Researcher: A tryptophan in a loop, flanked by isoleucine and phenylalanine, marks this site on a barstar family protein from Brevundimonas sp. The binder is a nanobody, and both chains are numbered sequentially.

The target sequence is: MPLRLEIESGKIDGLEDVHDLVAELPGLPIWFGRNLDALSELAYFVKEPLDIVLINSSALERRLGRRDYKALMSTLEDIRDSPNDDPNWQPVTLTLTPLRR

The starting nanobody is: QVQLVETGGGLVQAGGSLRLSCAASGNFFGGYAMGWFRQAPGKQRELVAAINSIGRTKYADSVKGRFTISRDNTKGSVYLQMNSLKPEDTAVYYCAAFEYSGRGKMKEYWGRGTQVTVSS

How do they meet?

Modeller: The nanobody's CDR2 lies against target Ile30 and the helix bearing Asp20, Ala23 and Glu24. CDR3 covers target Trp31 and reaches the helix bearing Asp37, Glu41 and Phe45. All structures and outcomes here are computed, with no experiment behind them. Substitutions are always in the nanobody, and the residues they contact are the target's. Each variant is built on the reference, the best design so far.

Researcher: Take isoleucine 51 to phenylalanine, arginine 56 to phenylalanine, phenylalanine 98 to tyrosine and tyrosine 100 to histidine. What do the originals touch?

Modeller: Ile51 grazes Ile30, Arg56 hydrogen-bonds to target backbone, and Phe98 rests on Trp31. Tyr100 lies against Trp31, Ala38 and Phe45 and bonds to Glu41. The variant comes out far behind in the prediction, with no reliable pose. Histidine may be too small to replace Tyr100, and phenylalanine lacks arginine's hydrogen-bond donors.

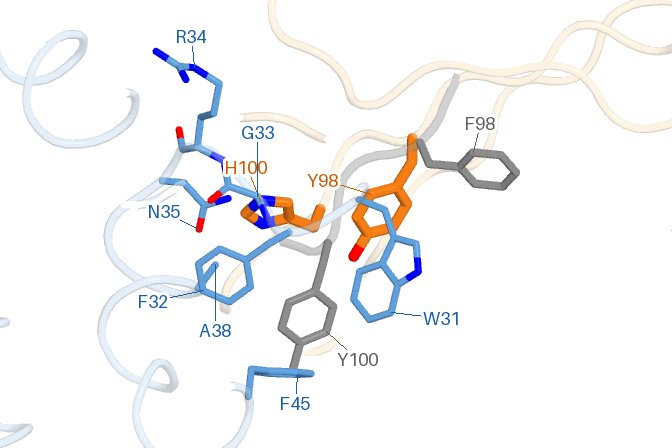
Tyrosine 100 to histidine and phenylalanine 98 to tyrosine are overlaid on the reference pose near target Trp31 and Phe45, with old side chains gray, new ones orange and target residues blue. In every panel, a dashed line is a polar contact in that particular model; the description keeps to bonds found in a majority of the models.

Researcher: What about isoleucine 51 to leucine, serine 53 to alanine, tyrosine 100 to tryptophan and arginine 103 to tyrosine?

Modeller: Besides the Ile51 and Tyr100 contacts, this involves Ser53's hydrogen bond to Arg34 and Arg103's salt bridge with Asp37. The prediction puts it far behind, without a dependable placement. Removing several polar partners together is a plausible cause.

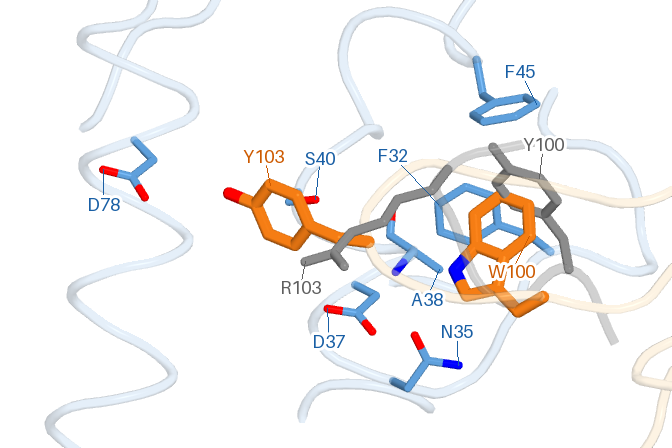
Tyrosine 100 to tryptophan and arginine 103 to tyrosine appear beside target Asp37 and Phe45.

Researcher: And serine 53 to leucine, isoleucine 54 to leucine, arginine 56 to proline and arginine 103 to histidine?

Modeller: Ile54 sits against Asp20, Ala23 and Glu24, while the others make the polar contacts just described. This falls far behind, and its docking is uncertain. Proline may distort CDR2, and histidine, short and mostly neutral, is a poor stand-in beside Asp37.

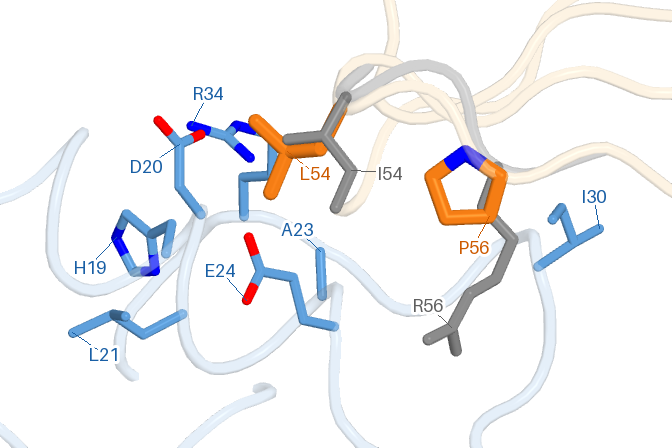
Arginine 56 to proline and isoleucine 54 to leucine are overlaid on the reference pose near target Ala23, Glu24 and Ile30.

Researcher: How about glycine 31 to asparagine, phenylalanine 98 to leucine, glutamate 99 to asparagine and serine 101 to leucine?

Modeller: Gly31, in CDR1, skims Arg34, and Phe98 touches Trp31. Glu99 meets Gly33 and bonds to Arg34's backbone, while Ser101 brushes Asn35, Asp37 and Ala38. The variant comes out far ahead and becomes the reference. Asn31 now rests on Arg34, Leu98 keeps the Trp31 contact, and Asn99 and Leu101 touch only lightly. Nanobody Ala33 gains Ile30, and Arg56 trades its bond to Glu24's backbone for bonds at Ala23 and Leu28. Shedding a negative charge near an acidic surface may help, but no substitution can be credited alone.

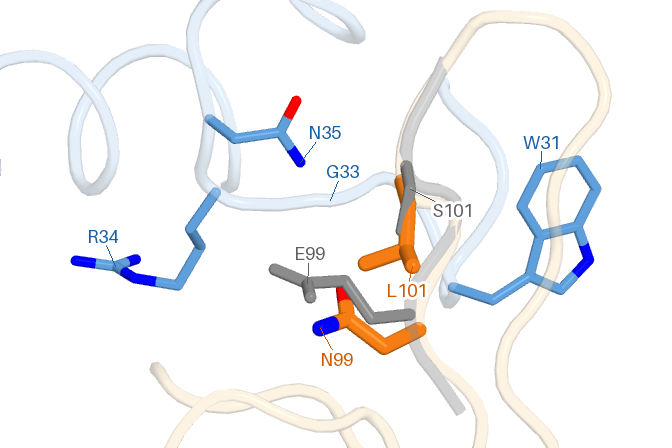
Glutamate 99 to asparagine and serine 101 to leucine are shown with target Trp31, Arg34 and Asn35.

Researcher: From there, what of asparagine 31 to glutamate, serine 53 to glutamine, threonine 57 to tryptophan and glycine 102 to arginine?

Modeller: Asn31 and Ser53 both meet Arg34. Thr57 grazes Ile30, and Gly102 lies lightly against Asp37, Ala38 and Glu41. The result is far behind. Glu31 finds no stable partner, Gln53 touches Arg34 without the hydrogen bond, and Trp57 and Arg102 add little. Tyr100 loses its bond to Asn35 and its packing on Glu41, suggesting that CDR3 shifts.

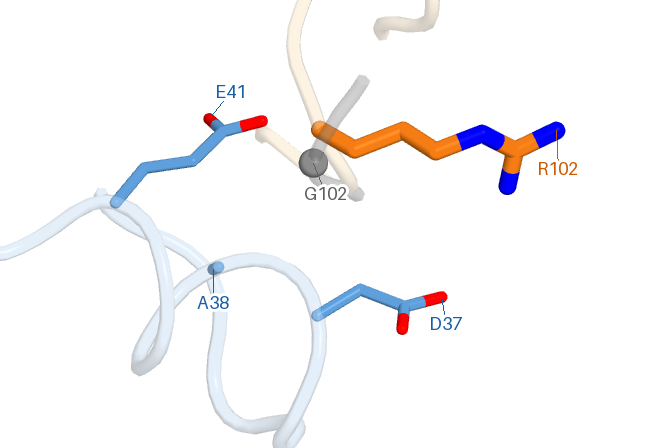
Glycine 102 to arginine is drawn beside target Asp37, Ala38 and Glu41.

Researcher: Suppose we make isoleucine 51 to leucine and glycine 102 to aspartate?

Modeller: Both originals make only glancing contact, with Ile30 and the Asp37 helix respectively. The pair trails far behind, with no trustworthy pose. A carboxylate beside Asp37 and Glu41 is likely repelled, though Leu51 may also contribute.

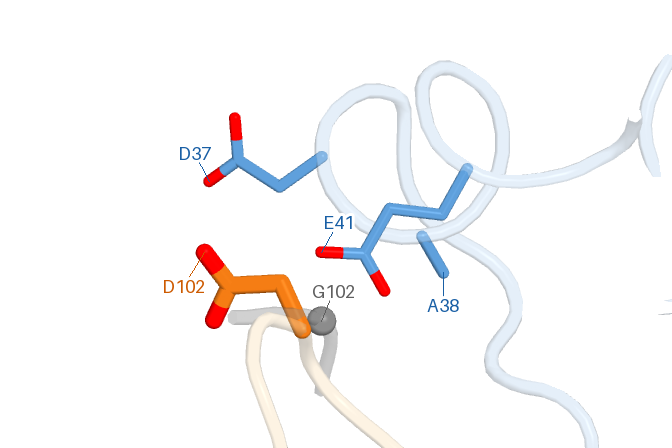
Glycine 102 to aspartate is shown near target Asp37 and Glu41.

Researcher: Consider arginine 56 to lysine, leucine 98 to serine, tyrosine 100 to asparagine and glycine 104 to tyrosine.

Modeller: Arg56 bonds to target backbone, Leu98 and Tyr100 cover Trp31, and Gly104 skims Glu41. Tyr100 also touches Phe32 in this reference. The variant lands far behind and has no settled pose. Small polar side chains probably leave the target's aromatic patch poorly covered.

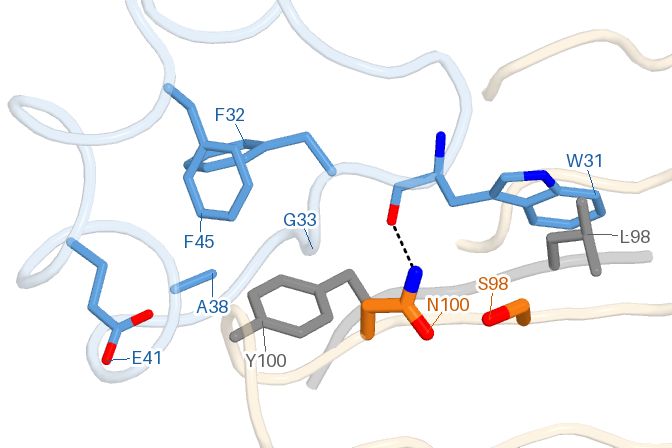
Tyrosine 100 to asparagine and leucine 98 to serine appear with target Trp31, Phe32 and Phe45.

Researcher: What happens with tyrosine 100 to leucine and arginine 103 to lysine?

Modeller: Tyr100 spans the aromatic patch and Glu41, and Arg103 pairs with Asp37. The prediction leaves this far behind. Leu100 keeps the backbone bonds to Trp31 and Gly33 and still touches the aromatics, but loses Asn35, Ala38 and Glu41. Lys103 loses the salt bridge despite its charge, and nanobody Ala33 and Arg56 slip off Ile30. Hydrophobicity and charge alone seem insufficient without the original shapes and bonding groups.

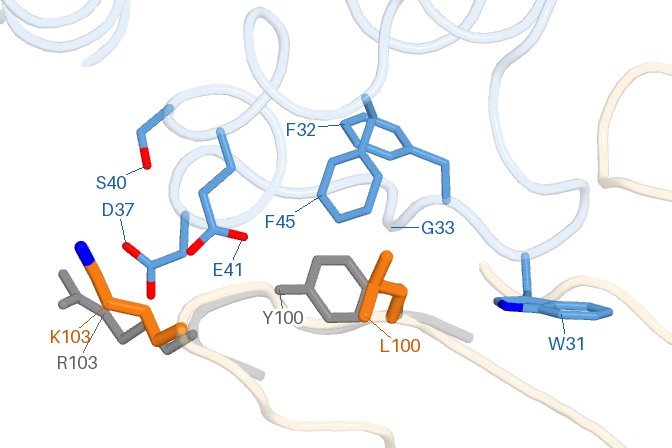
Tyrosine 100 to leucine and arginine 103 to lysine are drawn with target Trp31, Asp37 and Glu41.

Researcher: And asparagine 31 to aspartate with glycine 102 to tyrosine?

Modeller: Asn31 leans on Arg34, and Gly102 just reaches the Asp37 helix. This comes out far behind. Asp31 sits near the like-charged Glu16. Tyr102 presses on Asp37, while Arg103's salt bridge and Tyr100's bond to Asn35 disappear. The new ring may displace a more useful partner.

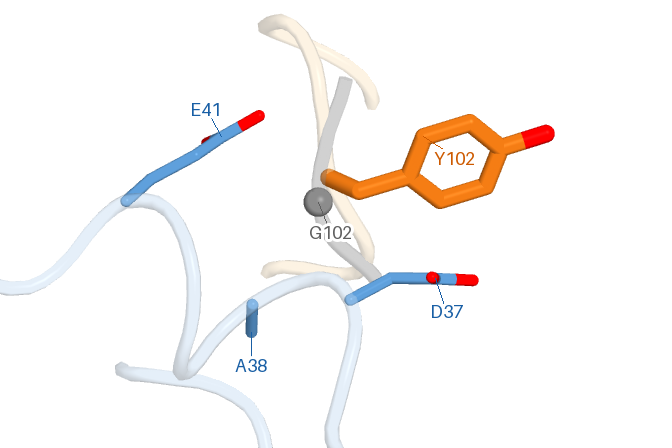
Glycine 102 to tyrosine is shown against target Asp37, Ala38 and Glu41.

Researcher: How do isoleucine 51 to threonine, threonine 57 to leucine, glycine 102 to phenylalanine and methionine 106 to valine fare?

Modeller: Ile51 and Thr57 brush Ile30, Gly102 brushes the helix, and Met106 rests on Trp31. Together the substitutions fall far behind, leaving the pose unresolved. Valine may not reach Trp31, and the CDR3 loop may need glycine's flexibility.

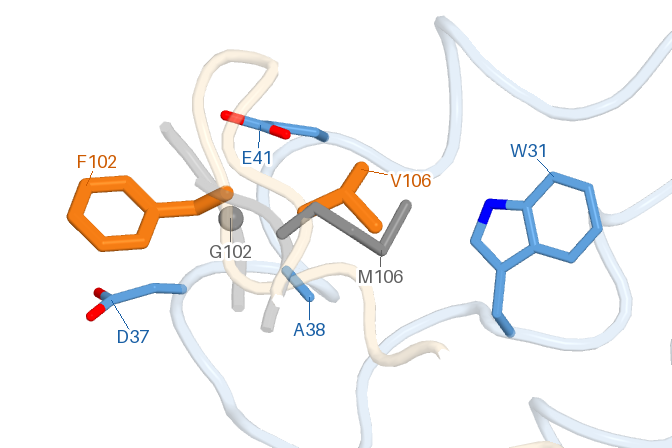
Glycine 102 to phenylalanine and methionine 106 to valine appear with target Trp31 and Asp37.

Researcher: What about serine 53 to aspartate with tyrosine 100 to asparagine?

Modeller: Ser53 bonds to Arg34, and Tyr100 fills the space between Trp31 and Phe45. The variant is far behind, with no convincing pose. Aspartate might pair with Arg34, but acidic Glu16 and Asp20 are nearby, and asparagine is unlikely to replace the ring's packing.

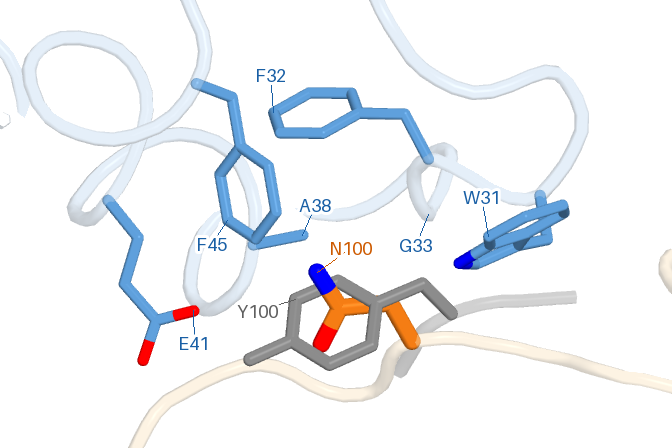
Tyrosine 100 to asparagine is drawn among target Trp31, Glu41 and Phe45.

Researcher: Take asparagine 99 to histidine, leucine 101 to isoleucine, glycine 102 to serine and arginine 103 to phenylalanine.

Modeller: The first three lightly touch the stretch from Trp31 to Glu41, while Arg103 holds Asp37. The prediction places this far behind and cannot dock it with confidence. Phenylalanine cannot form the salt bridge, and the other substitutions may reshape the loop.

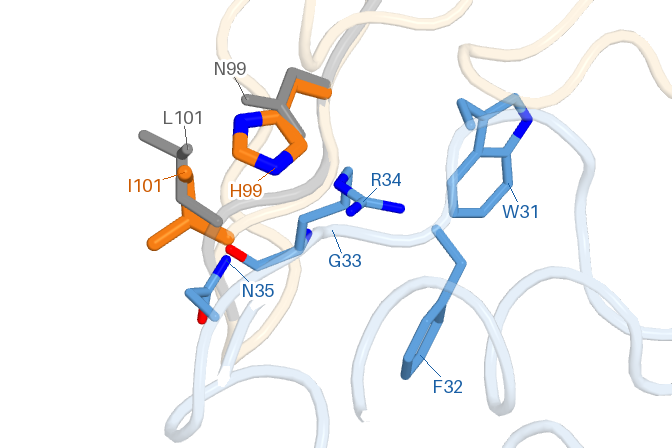
Asparagine 99 to histidine and leucine 101 to isoleucine are shown near target Trp31, Arg34 and Asn35.

Researcher: And serine 53 to histidine with glycine 104 to serine?

Modeller: Ser53 has its Arg34 bond, and Gly104 hardly reaches Glu41. The pair comes out behind. His53 bonds to both Asp20 and Arg34, and Ser104 still only grazes Glu41, so the contacts do not explain the decline.

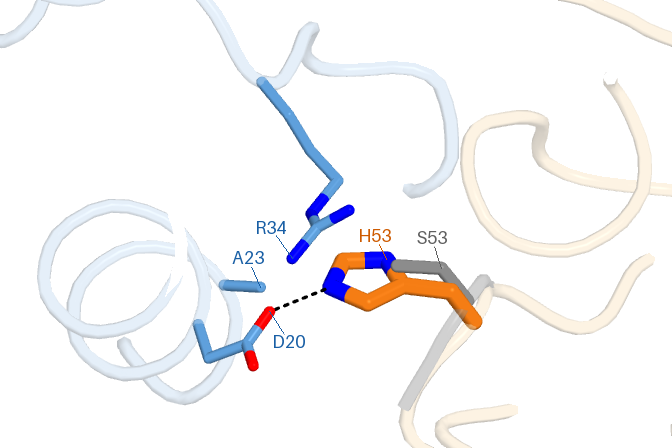
Serine 53 to histidine appears with target Asp20, Ala23 and Arg34.

Researcher: What of alanine 33 to aspartate, alanine 50 to glutamine, glycine 102 to arginine and glycine 104 to arginine?

Modeller: Both alanines sit against Ile30, Ala33 also meets Trp31, and both glycines skim Glu41. This finishes far behind, without a credible pose. Larger polar groups probably fit badly against that hydrophobic pair, whatever attraction the arginines offer.

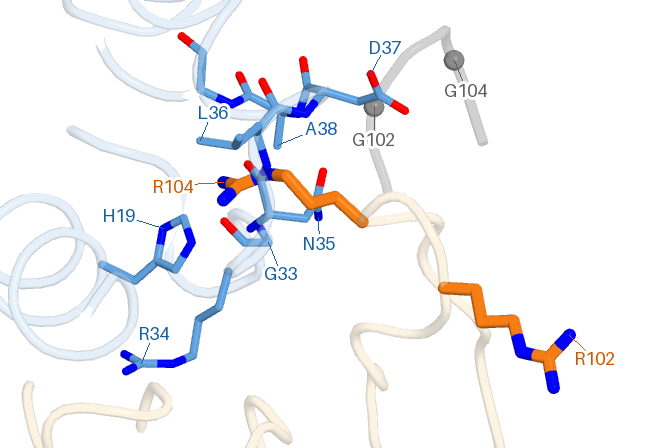
Glycine 102 to arginine and glycine 104 to arginine are overlaid on the reference pose near target Asn35, Asp37 and Ala38.

Researcher: Consider asparagine 31 to tyrosine, isoleucine 51 to methionine, leucine 98 to tyrosine and methionine 106 to valine.

Modeller: Asn31 contacts Arg34, Ile51 grazes Ile30, and Leu98 and Met106 share Trp31. The variant drops far behind, its placement uncertain. Altering both of those Trp31 partners may spoil the fit, though the cause cannot be isolated.

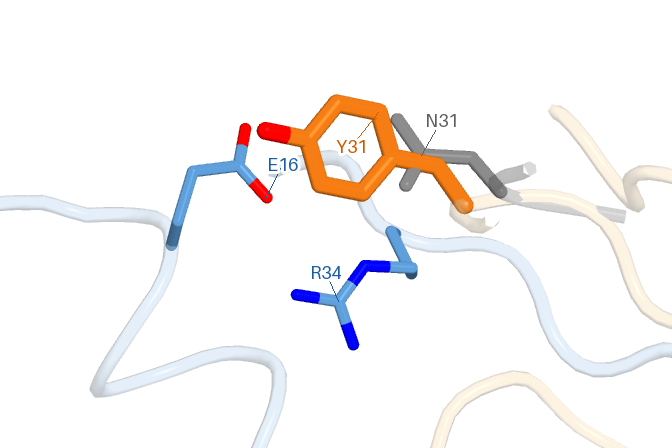
Asparagine 31 to tyrosine is drawn beside target Glu16 and Arg34.

Researcher: How about asparagine 52 to tryptophan, leucine 98 to methionine, asparagine 99 to glutamine and tyrosine 100 to serine?

Modeller: Asn52 bonds to Ala23's backbone and touches Ile30. The others contact Trp31, Asn99 only faintly. Far behind is where this lands, with no firm pose. Serine likely leaves a gap where the ring sits, and tryptophan may crowd CDR2.

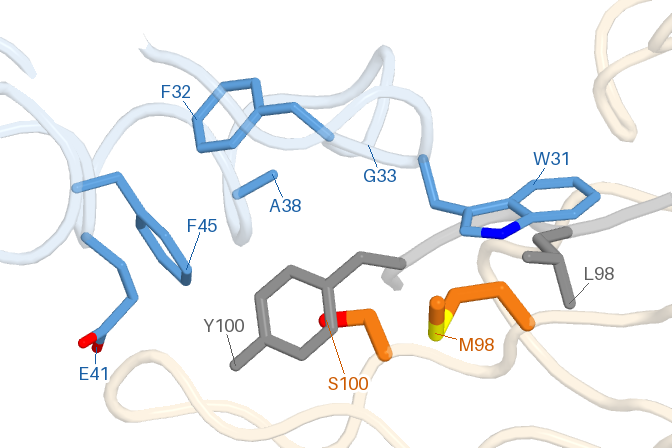
Tyrosine 100 to serine and leucine 98 to methionine appear with target Trp31, Phe32 and Phe45.

Researcher: And serine 53 to lysine with arginine 56 to leucine?

Modeller: Ser53 bonds to Arg34, while Arg56 bonds to the backbone of Ala23 and Leu28 and lies on Ile30. The variant comes out about level, so the reference stays. Lys53 forms a salt bridge with Glu16 but sits near the positive Arg34. Leu56 makes only faint contact, and Tyr100 loses its Asn35 bond. The new bridge may offset those costs.

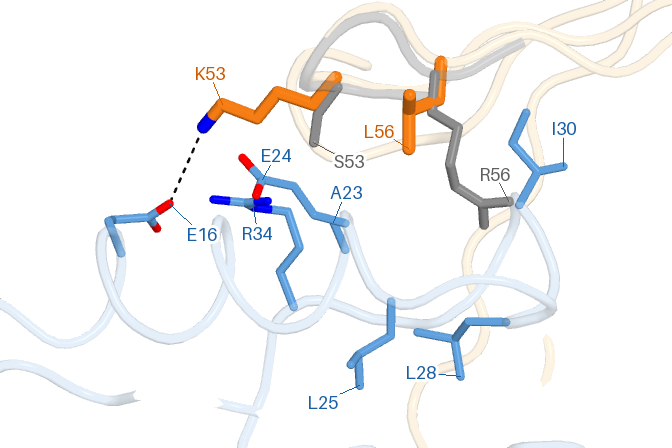
Arginine 56 to leucine and serine 53 to lysine are shown with target Glu16, Ile30 and Arg34.

Researcher: What happens with isoleucine 54 to valine and lysine 58 to aspartate?

Modeller: Ile54 rests on Asp20, Ala23 and Glu24, and Lys58 just brushes Ile30. This comes out ahead in the prediction and becomes the reference. Val54 keeps the same partners, and Asp58 settles against Ile30. Shorter side chains may let CDR2 sit more snugly, but either substitution could be responsible.

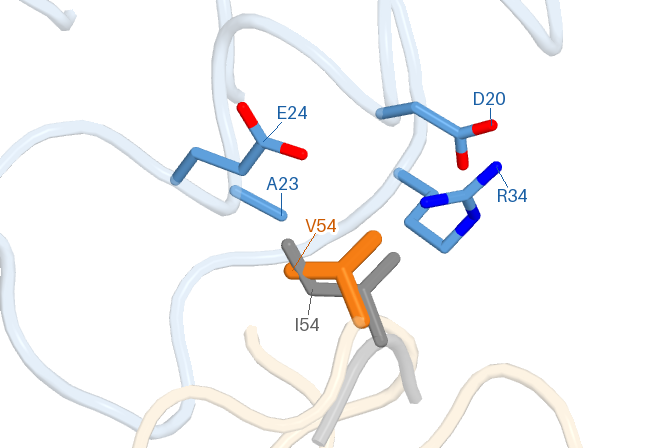
Isoleucine 54 to valine is drawn against target Asp20, Ala23 and Glu24.

Researcher: What about alanine 33 to phenylalanine with asparagine 99 to tryptophan?

Modeller: Nanobody Ala33 touches Ile30 and Trp31, and Asn99 skims Trp31, Gly33 and Arg34. The pair falls far behind. Phe33 keeps alanine's partners and Trp99 meets Gly33, but Arg56 and Asp58 leave Ile30, and Asn31 loses a hydrogen bond it makes to Arg34 in this reference. The rings probably wedge the surfaces apart.

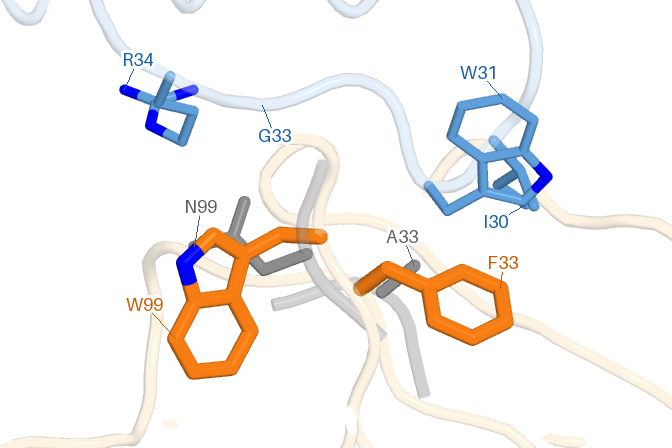
Alanine 33 to phenylalanine and asparagine 99 to tryptophan appear with target Ile30, Trp31 and Gly33.

Researcher: Which design is best overall?

Modeller: The one carrying Asn31, Val54, Asp58, Leu98, Asn99 and Leu101. It is far ahead of the start, with a confidently predicted interface.

Its sequence is: QVQLVETGGGLVQAGGSLRLSCAASGNFFGNYAMGWFRQAPGKQRELVAAINSVGRTDYADSVKGRFTISRDNTKGSVYLQMNSLKPEDTAVYYCAALNYLGRGKMKEYWGRGTQVTVSS

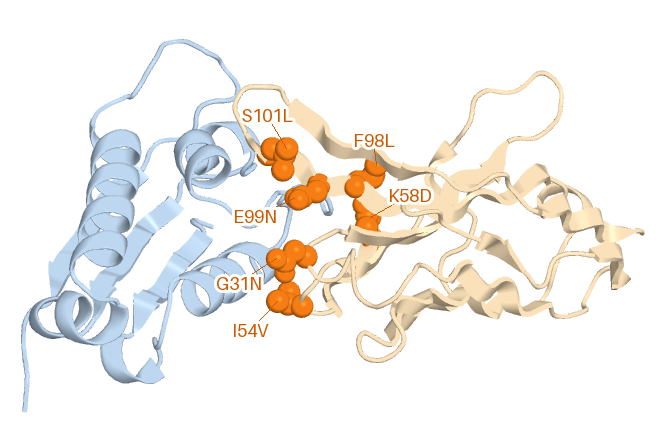
The final complex shows the target in pale blue, the nanobody in pale orange and side chains differing from the start as orange spheres.

Researcher: So what does this target want from a binder?

Modeller: The predictions favor tyrosine at nanobody position 100, with its backbone bonded to target Trp31 and Gly33 and its side chain spanning the aromatic patch to Glu41. They favor hydrophobic Leu98 and Met106 on Trp31, and Arg103 paired with Asp37. Around target Ile30, they favor small alanines at nanobody positions 33 and 50, beside Asn52 and Asp58. Neutral polar Asn31 and Ser53 suit Arg34, and compact Val54 suits the neighboring helix. Arg56 supplies bonds to target backbone, although a variant with Leu56 and Lys53 holds level.

They disfavor replacing Tyr100, Gly102 or Arg103, adding bulk at nanobody positions 33 and 99, and placing acids near target Glu16 or Asp37. Since substitutions always come in groups, each single-position preference remains an inference.